The target was the PH domain of human growth factor receptor-bound protein 7: FPEIQGFLQLRGSGRKLWKRFFCFLRRSGLYYSTKGTSKDPRHLQYVADVNESNVYVVTQGRKLYGMPTDFGFCVKPNKLRNGHKGLRIFCSEDEQSRTCWLAAFRLFKY

The starting design was a 65-residue helical minibinder: SPTKNQFKQLAKDVAKEKGISPLEVIKHFMKHMGLGDVFKEARRKKMGVSETVDLLDEKPREMDQ

This is the structural model for those sequences.
């Protein structure tokens, strides 16, 4: 199955808590593991549907969100009218990694 | 963390699913991203999949807002 995987840091429910998770992007959506690098379905949390979300670069993420790196992106649900708390913010270790995550997400829309 | 190698493999896998060449997948993606002229230059220089994907790291993107 086509997929991209790797560690990302995700902003938690509180705006100051960043946690590192092993993430998987598949055509079905974006997931993270709650247990190391396990892909056991019992350990996966679903983040977003690819076709029901868009991805964007986050600039000034250190200032706005306390991001631990400069290389942020967000996943923004298309249905922002009523379910506004679906925005998810991530950061990667470097710009190349962020580029690959964004590119893969957009490629899966193809 | 995803790398260019993972993305190159992803493009090949998507191409197999759609029954088209990996370069056609990359063409579609780059045109969607506003990098159509970058893709045309890569084709003029006869760049393969790997070299064309490397061009993505050289083009900054701004937030869609």
């Amino acid at each position: 199955f086509p997929e991209i995987q790797g560690f990302l840091q995700l902003r938690g429910s509180g705006r100051k808590l960043w946690k590192r998770f092993f993430c998987f992007l598949r055509r079905s959506g974006l997931y993270y593991s709650t247990k190391g690098t396990s892909k056991d379905p019992r350990h996966l949390q679903y983040v977003a549907d690819v076709n029901e979300s868009n991805v964007y670069v986050v600039t000034q993420g250190r200032k706005l969100y306390g991001m631990p790196t400069d290389f942020g992106f967000c996943v923004k649900p298309n249905k922002l009218r009523n379910g506004h708390k679906g925005l998810r913010i991530f950061c990667s270790e470097d710009e190349q990694s962020r580029t690959c995550w964004l590119a893969a997400f957009r490629l899966f829309k193809y | 963390s995803p790398t260019k190698n993972q993305f190159k493999q992803l493009a090949k896998d998507v191409a197999k699913e759609k029954g088209i060449s990996p370069l056609e997948v990359i063409k579609h993606f780059m045109k969607h991203m506003g990098l159509g002229d970058v893709f045309k230059e890569a084709r003029r220089k006869k760049m393969g999949v790997s070299e064309t994907v490397d061009l993505l790291d050289e083009k900054p993107r701004e937030m869609d807002q």

The site centred on a target helix bearing the largely nonpolar C100, W101, A103, A104, L107 and F108, with target P2, I4 and Y110 nearby. The binder's first helix laid F7 and L10 against this surface, while its second helix reached target R106 and Y110. All structures and binding outcomes described here came from computation, not measurement. Each mutant was compared with the parent sequence, meaning the best design up to that point.

## Mutant 1: H28→Q

Binder H28, in the second helix, rested against target Y110. Swapping it for glutamine decreased predicted affinity, and H28 stayed. The mutant could not be placed reliably on the target, so a poorer fit of the flexible glutamine beside the tyrosine was only a possible explanation.

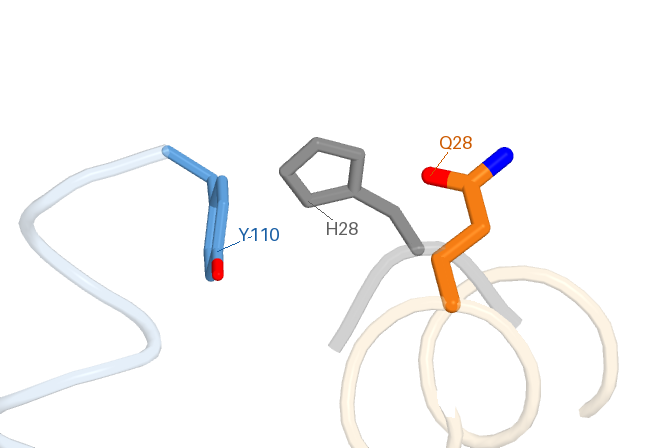
H28→Q beside target Y110, with the old side chain in gray, the new one in orange and the target residue in blue. Here and below, any dashes link polar atoms that lie close in one sampled model; the discussion ignores those that don't recur across predictions.

## Mutant 2: D57→S/R61→N

Both swaps lay in the binder's fourth helix, where D57 grazed target Q96 and R61 had no lasting contact. The pair came out behind in the prediction and was dropped. No trustworthy complex emerged, and the effects of the two swaps could not be separated.

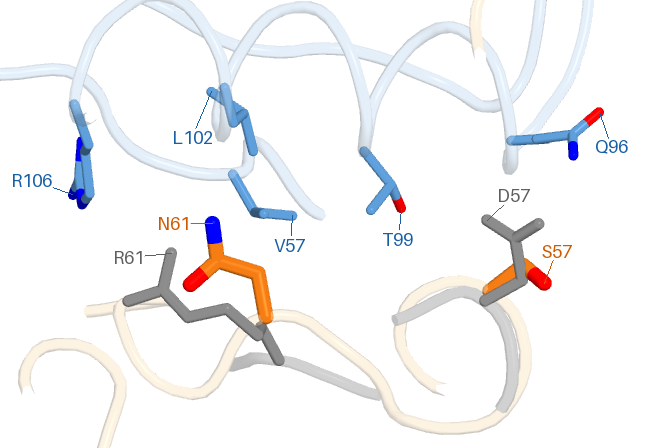
D57→S/R61→N with target V57, Q96, T99, L102 and R106.

## Mutant 3: L10→I/M63→L

Binder L10 sat among target P2, I4, A104, L107 and F108, whereas M63, in the fourth helix, did not engage the target. Predicted affinity fell sharply, and neither swap was kept. The binding geometry became uncertain. Isoleucine branches close to the backbone and may have fitted this crowded spot badly, although M63→L could have contributed.

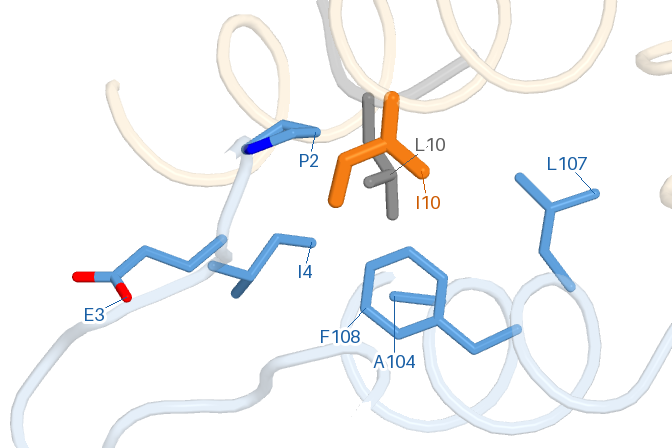
L10→I among target P2, E3, I4, A104, L107 and F108.

## Mutant 4: Q6→M

In the binder's first helix, Q6 lay against target I4 and hydrogen-bonded to the backbone of target Q5. Methionine was predicted to be very harmful and was rejected. There was no dependable model of the complex, but methionine lacks glutamine's amide, making loss of the hydrogen bond a likely cause.

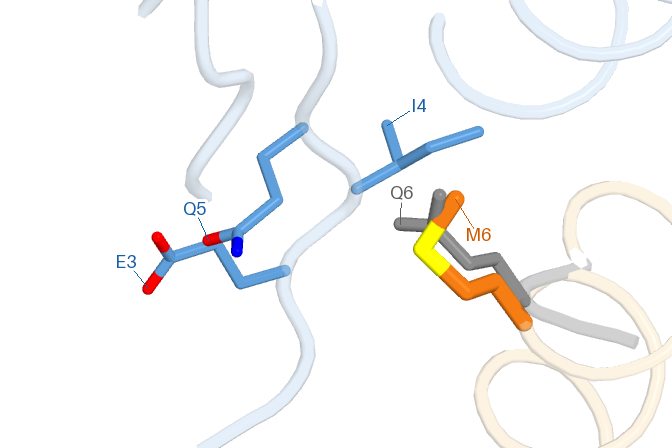
Q6→M with target E3, I4 and Q5.

## Mutant 5: E24→Q

Binder E24, in the second helix, only brushed target Y110. With glutamine there, the mutant came out behind the parent sequence in the prediction and was set aside. Its position on the target was unresolved. The swap removed a negative charge, but so faint a contact did not explain the decline.

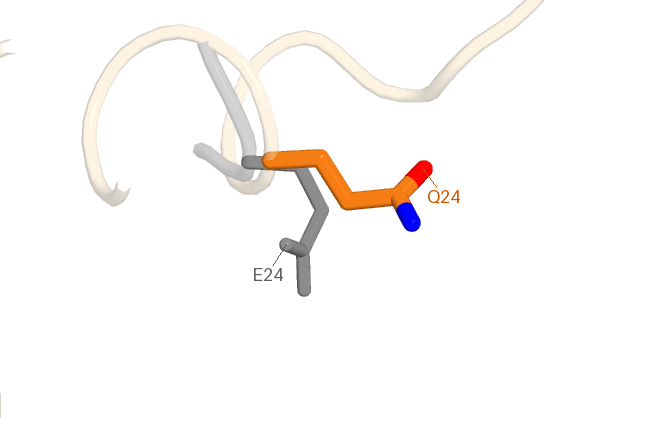
The E24→Q swap on the binder.

## Mutant 6: D57→L

This swap put leucine in place of binder D57, which made only glancing contact with target Q96. Predicted affinity increased greatly, and D57→L entered the parent sequence. L57 packed against target T99 and C100. Elsewhere, binder L10 gained target E3, and binder V25 lost its packing on target Y110. Leucine probably suited this weakly polar patch better than aspartate, whose charge is costly to remove from water.

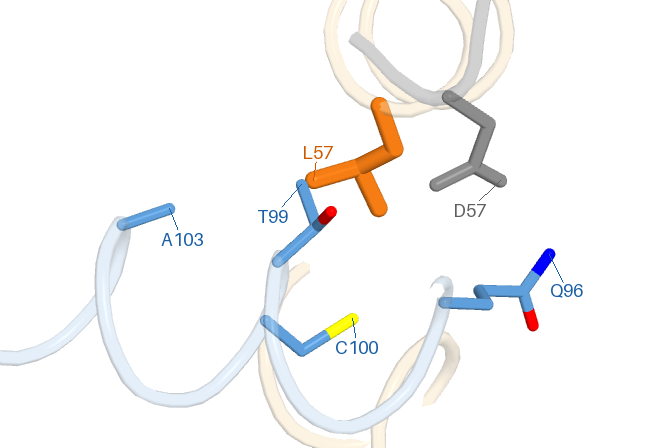
D57→L with target Q96, T99, C100 and A103.

## Mutant 7: F29→Y

Binder F29, in the second helix, now touched target A103, R106 and L107. Adding a hydroxyl to its ring was predicted to be harmless but no real help, so F29 remained. Y29 kept target A103 and R106 but lost L107. Binder S1 gained a hydrogen bond to target Q96, and binder T3 and F7 reached target S97 and C100, respectively. These changes may have balanced out.

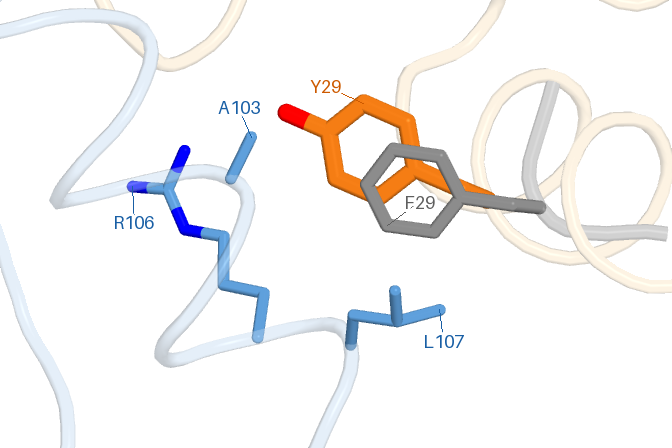
F29→Y with target A103, R106 and L107.

## Mutant 8: T3→M/V25→L

Binder T3, early in the first helix, scarcely reached target C100, and binder V25, in the second, skimmed target L107 and Y110. The mutant came out far ahead in the prediction, and both swaps were carried forward. M3 nestled among target I4, S97, C100 and W101, while L25 met target L107. Binder F29 and H32 also gained contact with target Y110. The longer nonpolar side chains plausibly filled empty space, though neither swap was tested alone.

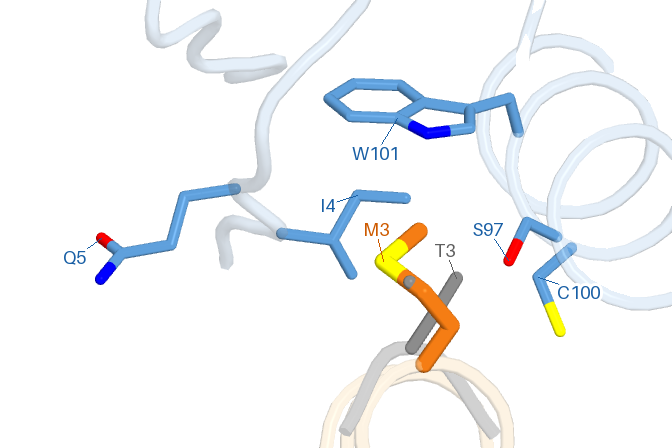
T3→M among target I4, Q5, S97, C100 and W101.

## Mutant 9: F7→D/D64→L

Binder F7 covered target A103, A104 and L107, while D64, near the binder's C-terminus, had no consistent partner. Together the swaps caused a large decrease in predicted affinity and were discarded. No convincing bound arrangement was found. Replacing an aromatic ring with a charge over nonpolar surface was the likelier cause, but the paired change left this unproven.

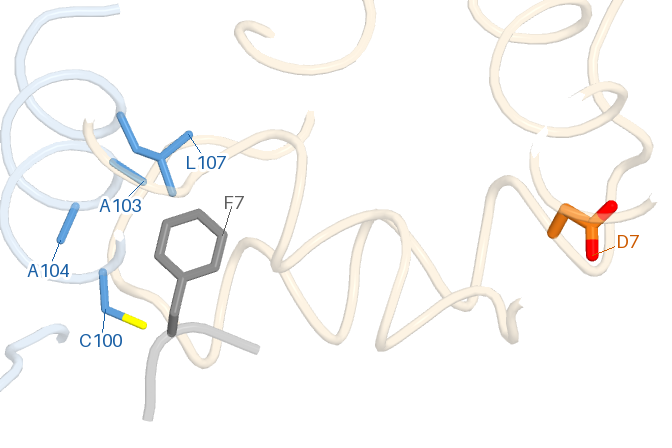
F7→D with target C100, A103, A104 and L107.

## Mutant 10: L10→M

In the parent sequence, L10 contacted target P2, E3, A104, L107 and F108. Methionine left predicted affinity about the same and was not adopted. M10 held on to target A104, L107 and F108 but not P2 or E3, and binder V14 lost target L107. A flexible nonpolar chain apparently could stand in for leucine against the target helix.

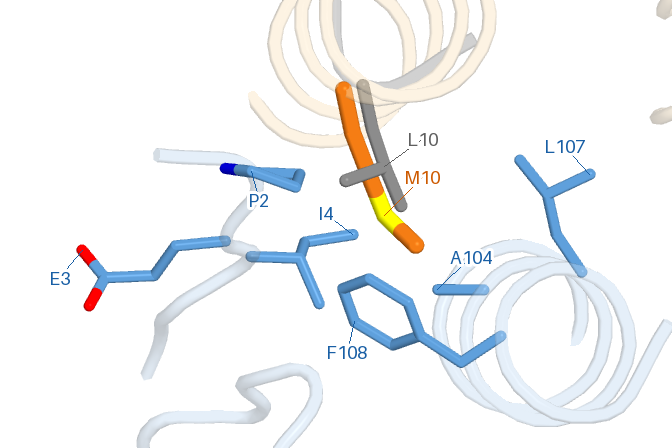
L10→M among target P2, E3, I4, A104, L107 and F108.

## Mutant 11: K4→S/F29→M

Binder K4, in the first helix, leaned on target Q96, and binder F29 lay against target R106, L107 and Y110. The combination was predicted to be harmful, so the parent sequence stood. S4 only grazed target Q96 and C100, while M29 kept target L107 and Y110 but lost R106. Thinner packing at either position may have outweighed a new hydrogen bond from binder K18 to the backbone of target Y110.

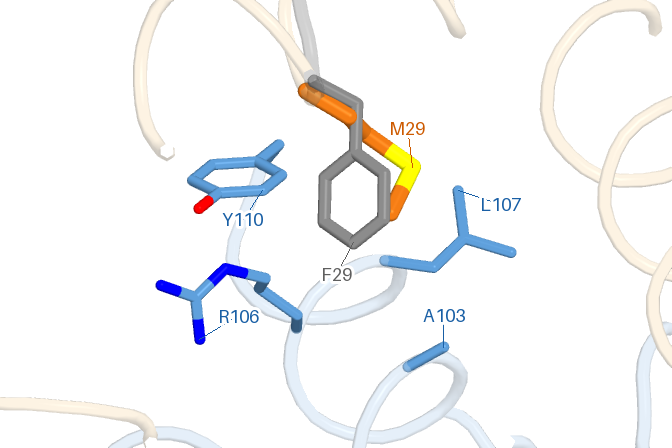
F29→M with target A103, R106, L107 and Y110.

## Mutant 12: P60→L

P60, in the binder's fourth helix, made no persistent contact with the target. Leucine there was predicted to be helpful and joined the parent sequence. L60 packed against target A103, binder R61 formed a salt bridge with target E95, and binder D64 reached target V57. Binder L57, meanwhile, eased away from target T99 and C100. Because proline disrupts helices, the gain may have reflected a better-formed helix as well as the added nonpolar contact.

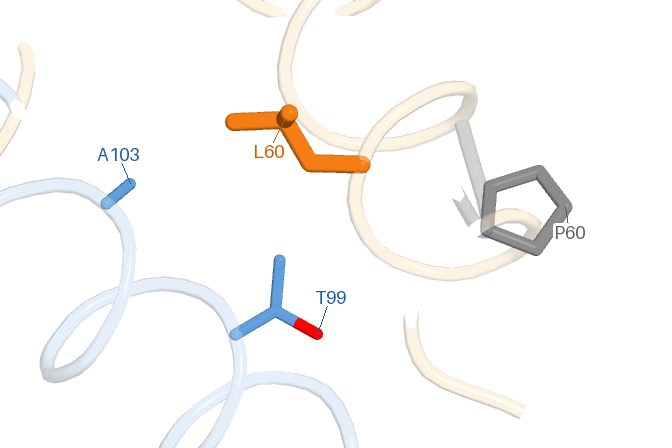
P60→L with target T99 and A103.

## Mutant 13: A11→V

Binder A11, in the first helix, lay just within reach of target L107. The valine mutant came out level in the prediction, and alanine was retained. V11 still only brushed that leucine, although binder L57 regained target T99 and C100. The extra bulk seemed to bury little additional surface.

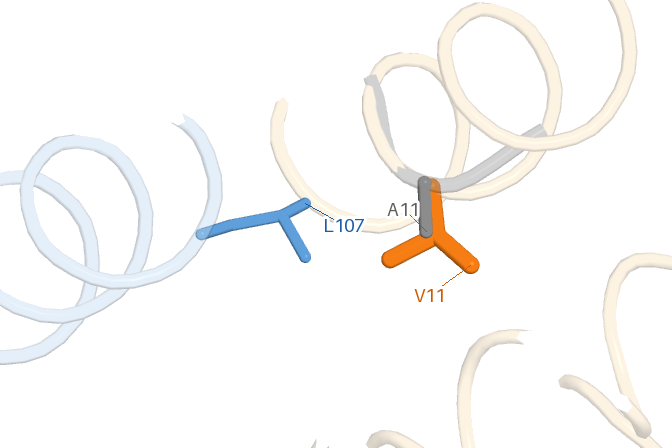
A11→V beside target L107.

## Mutant 14: D13→H

Further along the same helix, binder D13 rested on target P2. Predicted affinity hardly moved with histidine, and the swap was not kept. H13 touched the same proline, while binder V14 and E17 lost contact with it. This position did not appear to need a negative charge.

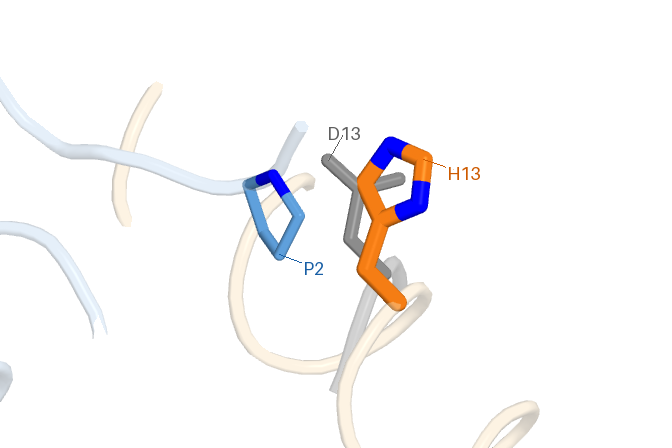
D13→H beside target P2.

## Mutant 15: S1→K/L25→G

The binder's N-terminal S1 hydrogen-bonded to target Q96, and its L25 packed against target L107. The two swaps were predicted to be harmless, leaving the parent sequence unchanged. Neither new residue held a contact, while binder L57 gained target C100 and binder V14 lost target P2. Both original side chains therefore looked dispensable, which suggested, without proving, that M3 had supplied most of the gain in mutant 8.

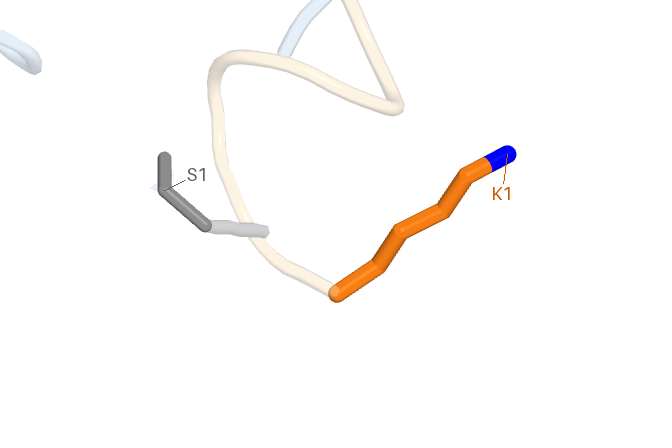
The S1→K swap on the binder.

## Mutant 16: L57→V

In the parent sequence, L57 now touched target T99, C100 and A103 only lightly. Valine came out neither ahead nor behind in the prediction, so leucine stayed. The new side chain packed against target C100, suggesting that a smaller nonpolar residue sufficed here, at least with binder L60 present.

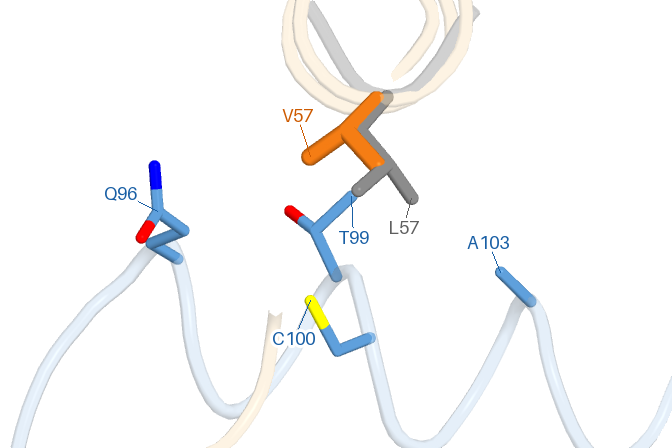
L57→V with target Q96, T99, C100 and A103.

## Mutant 17: H28→N

Binder H28 still lay against target Y110. Asparagine made no appreciable difference to predicted affinity and was not carried forward. N28 preserved the tyrosine contact, while binder L57 gained target T99 and binder V14 lost target L107. Asparagine may mimic histidine's reach better than the longer glutamine did, though the two amides were tried in different parent sequences.

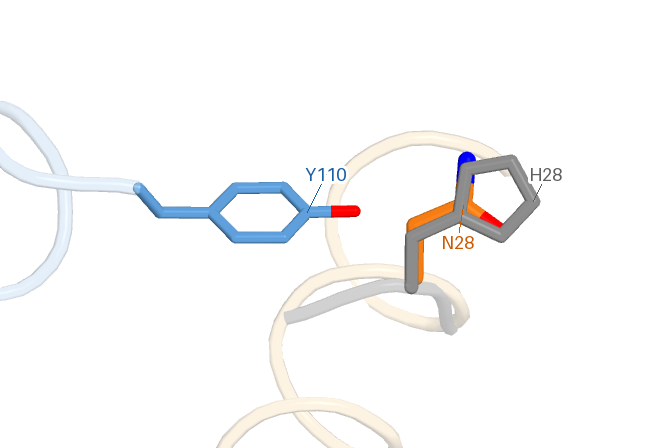
H28→N beside target Y110.

## What the predictions favored

The best design carried T3→M/V25→L/D57→L/P60→L: SPMKNQFKQLAKDVAKEKGISPLELIKHFMKHMGLGDVFKEARRKKMGVSETVDLLLEKLREMDQ

It came out far ahead of the starting design in the prediction, and its interface was modelled with confidence.

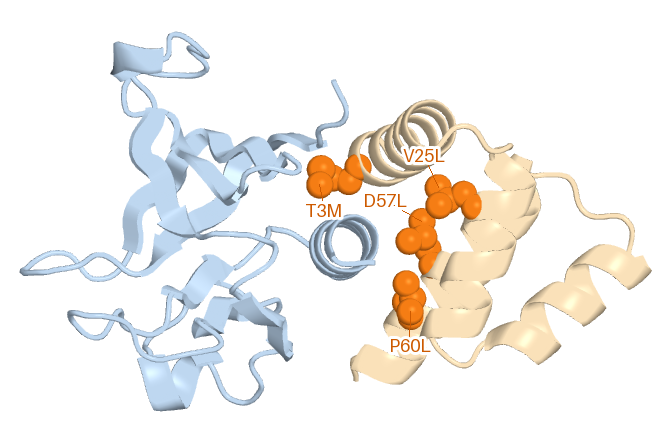
The final complex, with the target in pale blue, the binder in pale orange and side chains that differ from the start as orange spheres.

The predictions favored a binder that covered the target helix with nonpolar side chains. The binder's first helix supplied the core: methionine at position 3 against target I4, C100 and W101, phenylalanine at 7 over target A103, A104 and L107, and leucine or methionine at 10 beside target F108. Glutamine was preferred at position 6, where it hydrogen-bonded to the target backbone. In the fourth helix, the predictions favored leucine or valine at 57 and leucine at 60, with binder R61 and D64 forming salt bridges to target E95 and R106. In the second helix, phenylalanine or tyrosine served at 29, and histidine or asparagine at 28. Binder positions 1, 11, 13 and 25 tolerated the alternatives tried.

The predictions disfavored aspartate at binder position 57, proline at 60, methionine at 6, and glutamine at 24 or 28. A negative charge at 7 and isoleucine at 10 also looked risky, though each was tried only alongside another swap. K4→S/F29→M and D57→S/R61→N were likewise disfavored as pairs.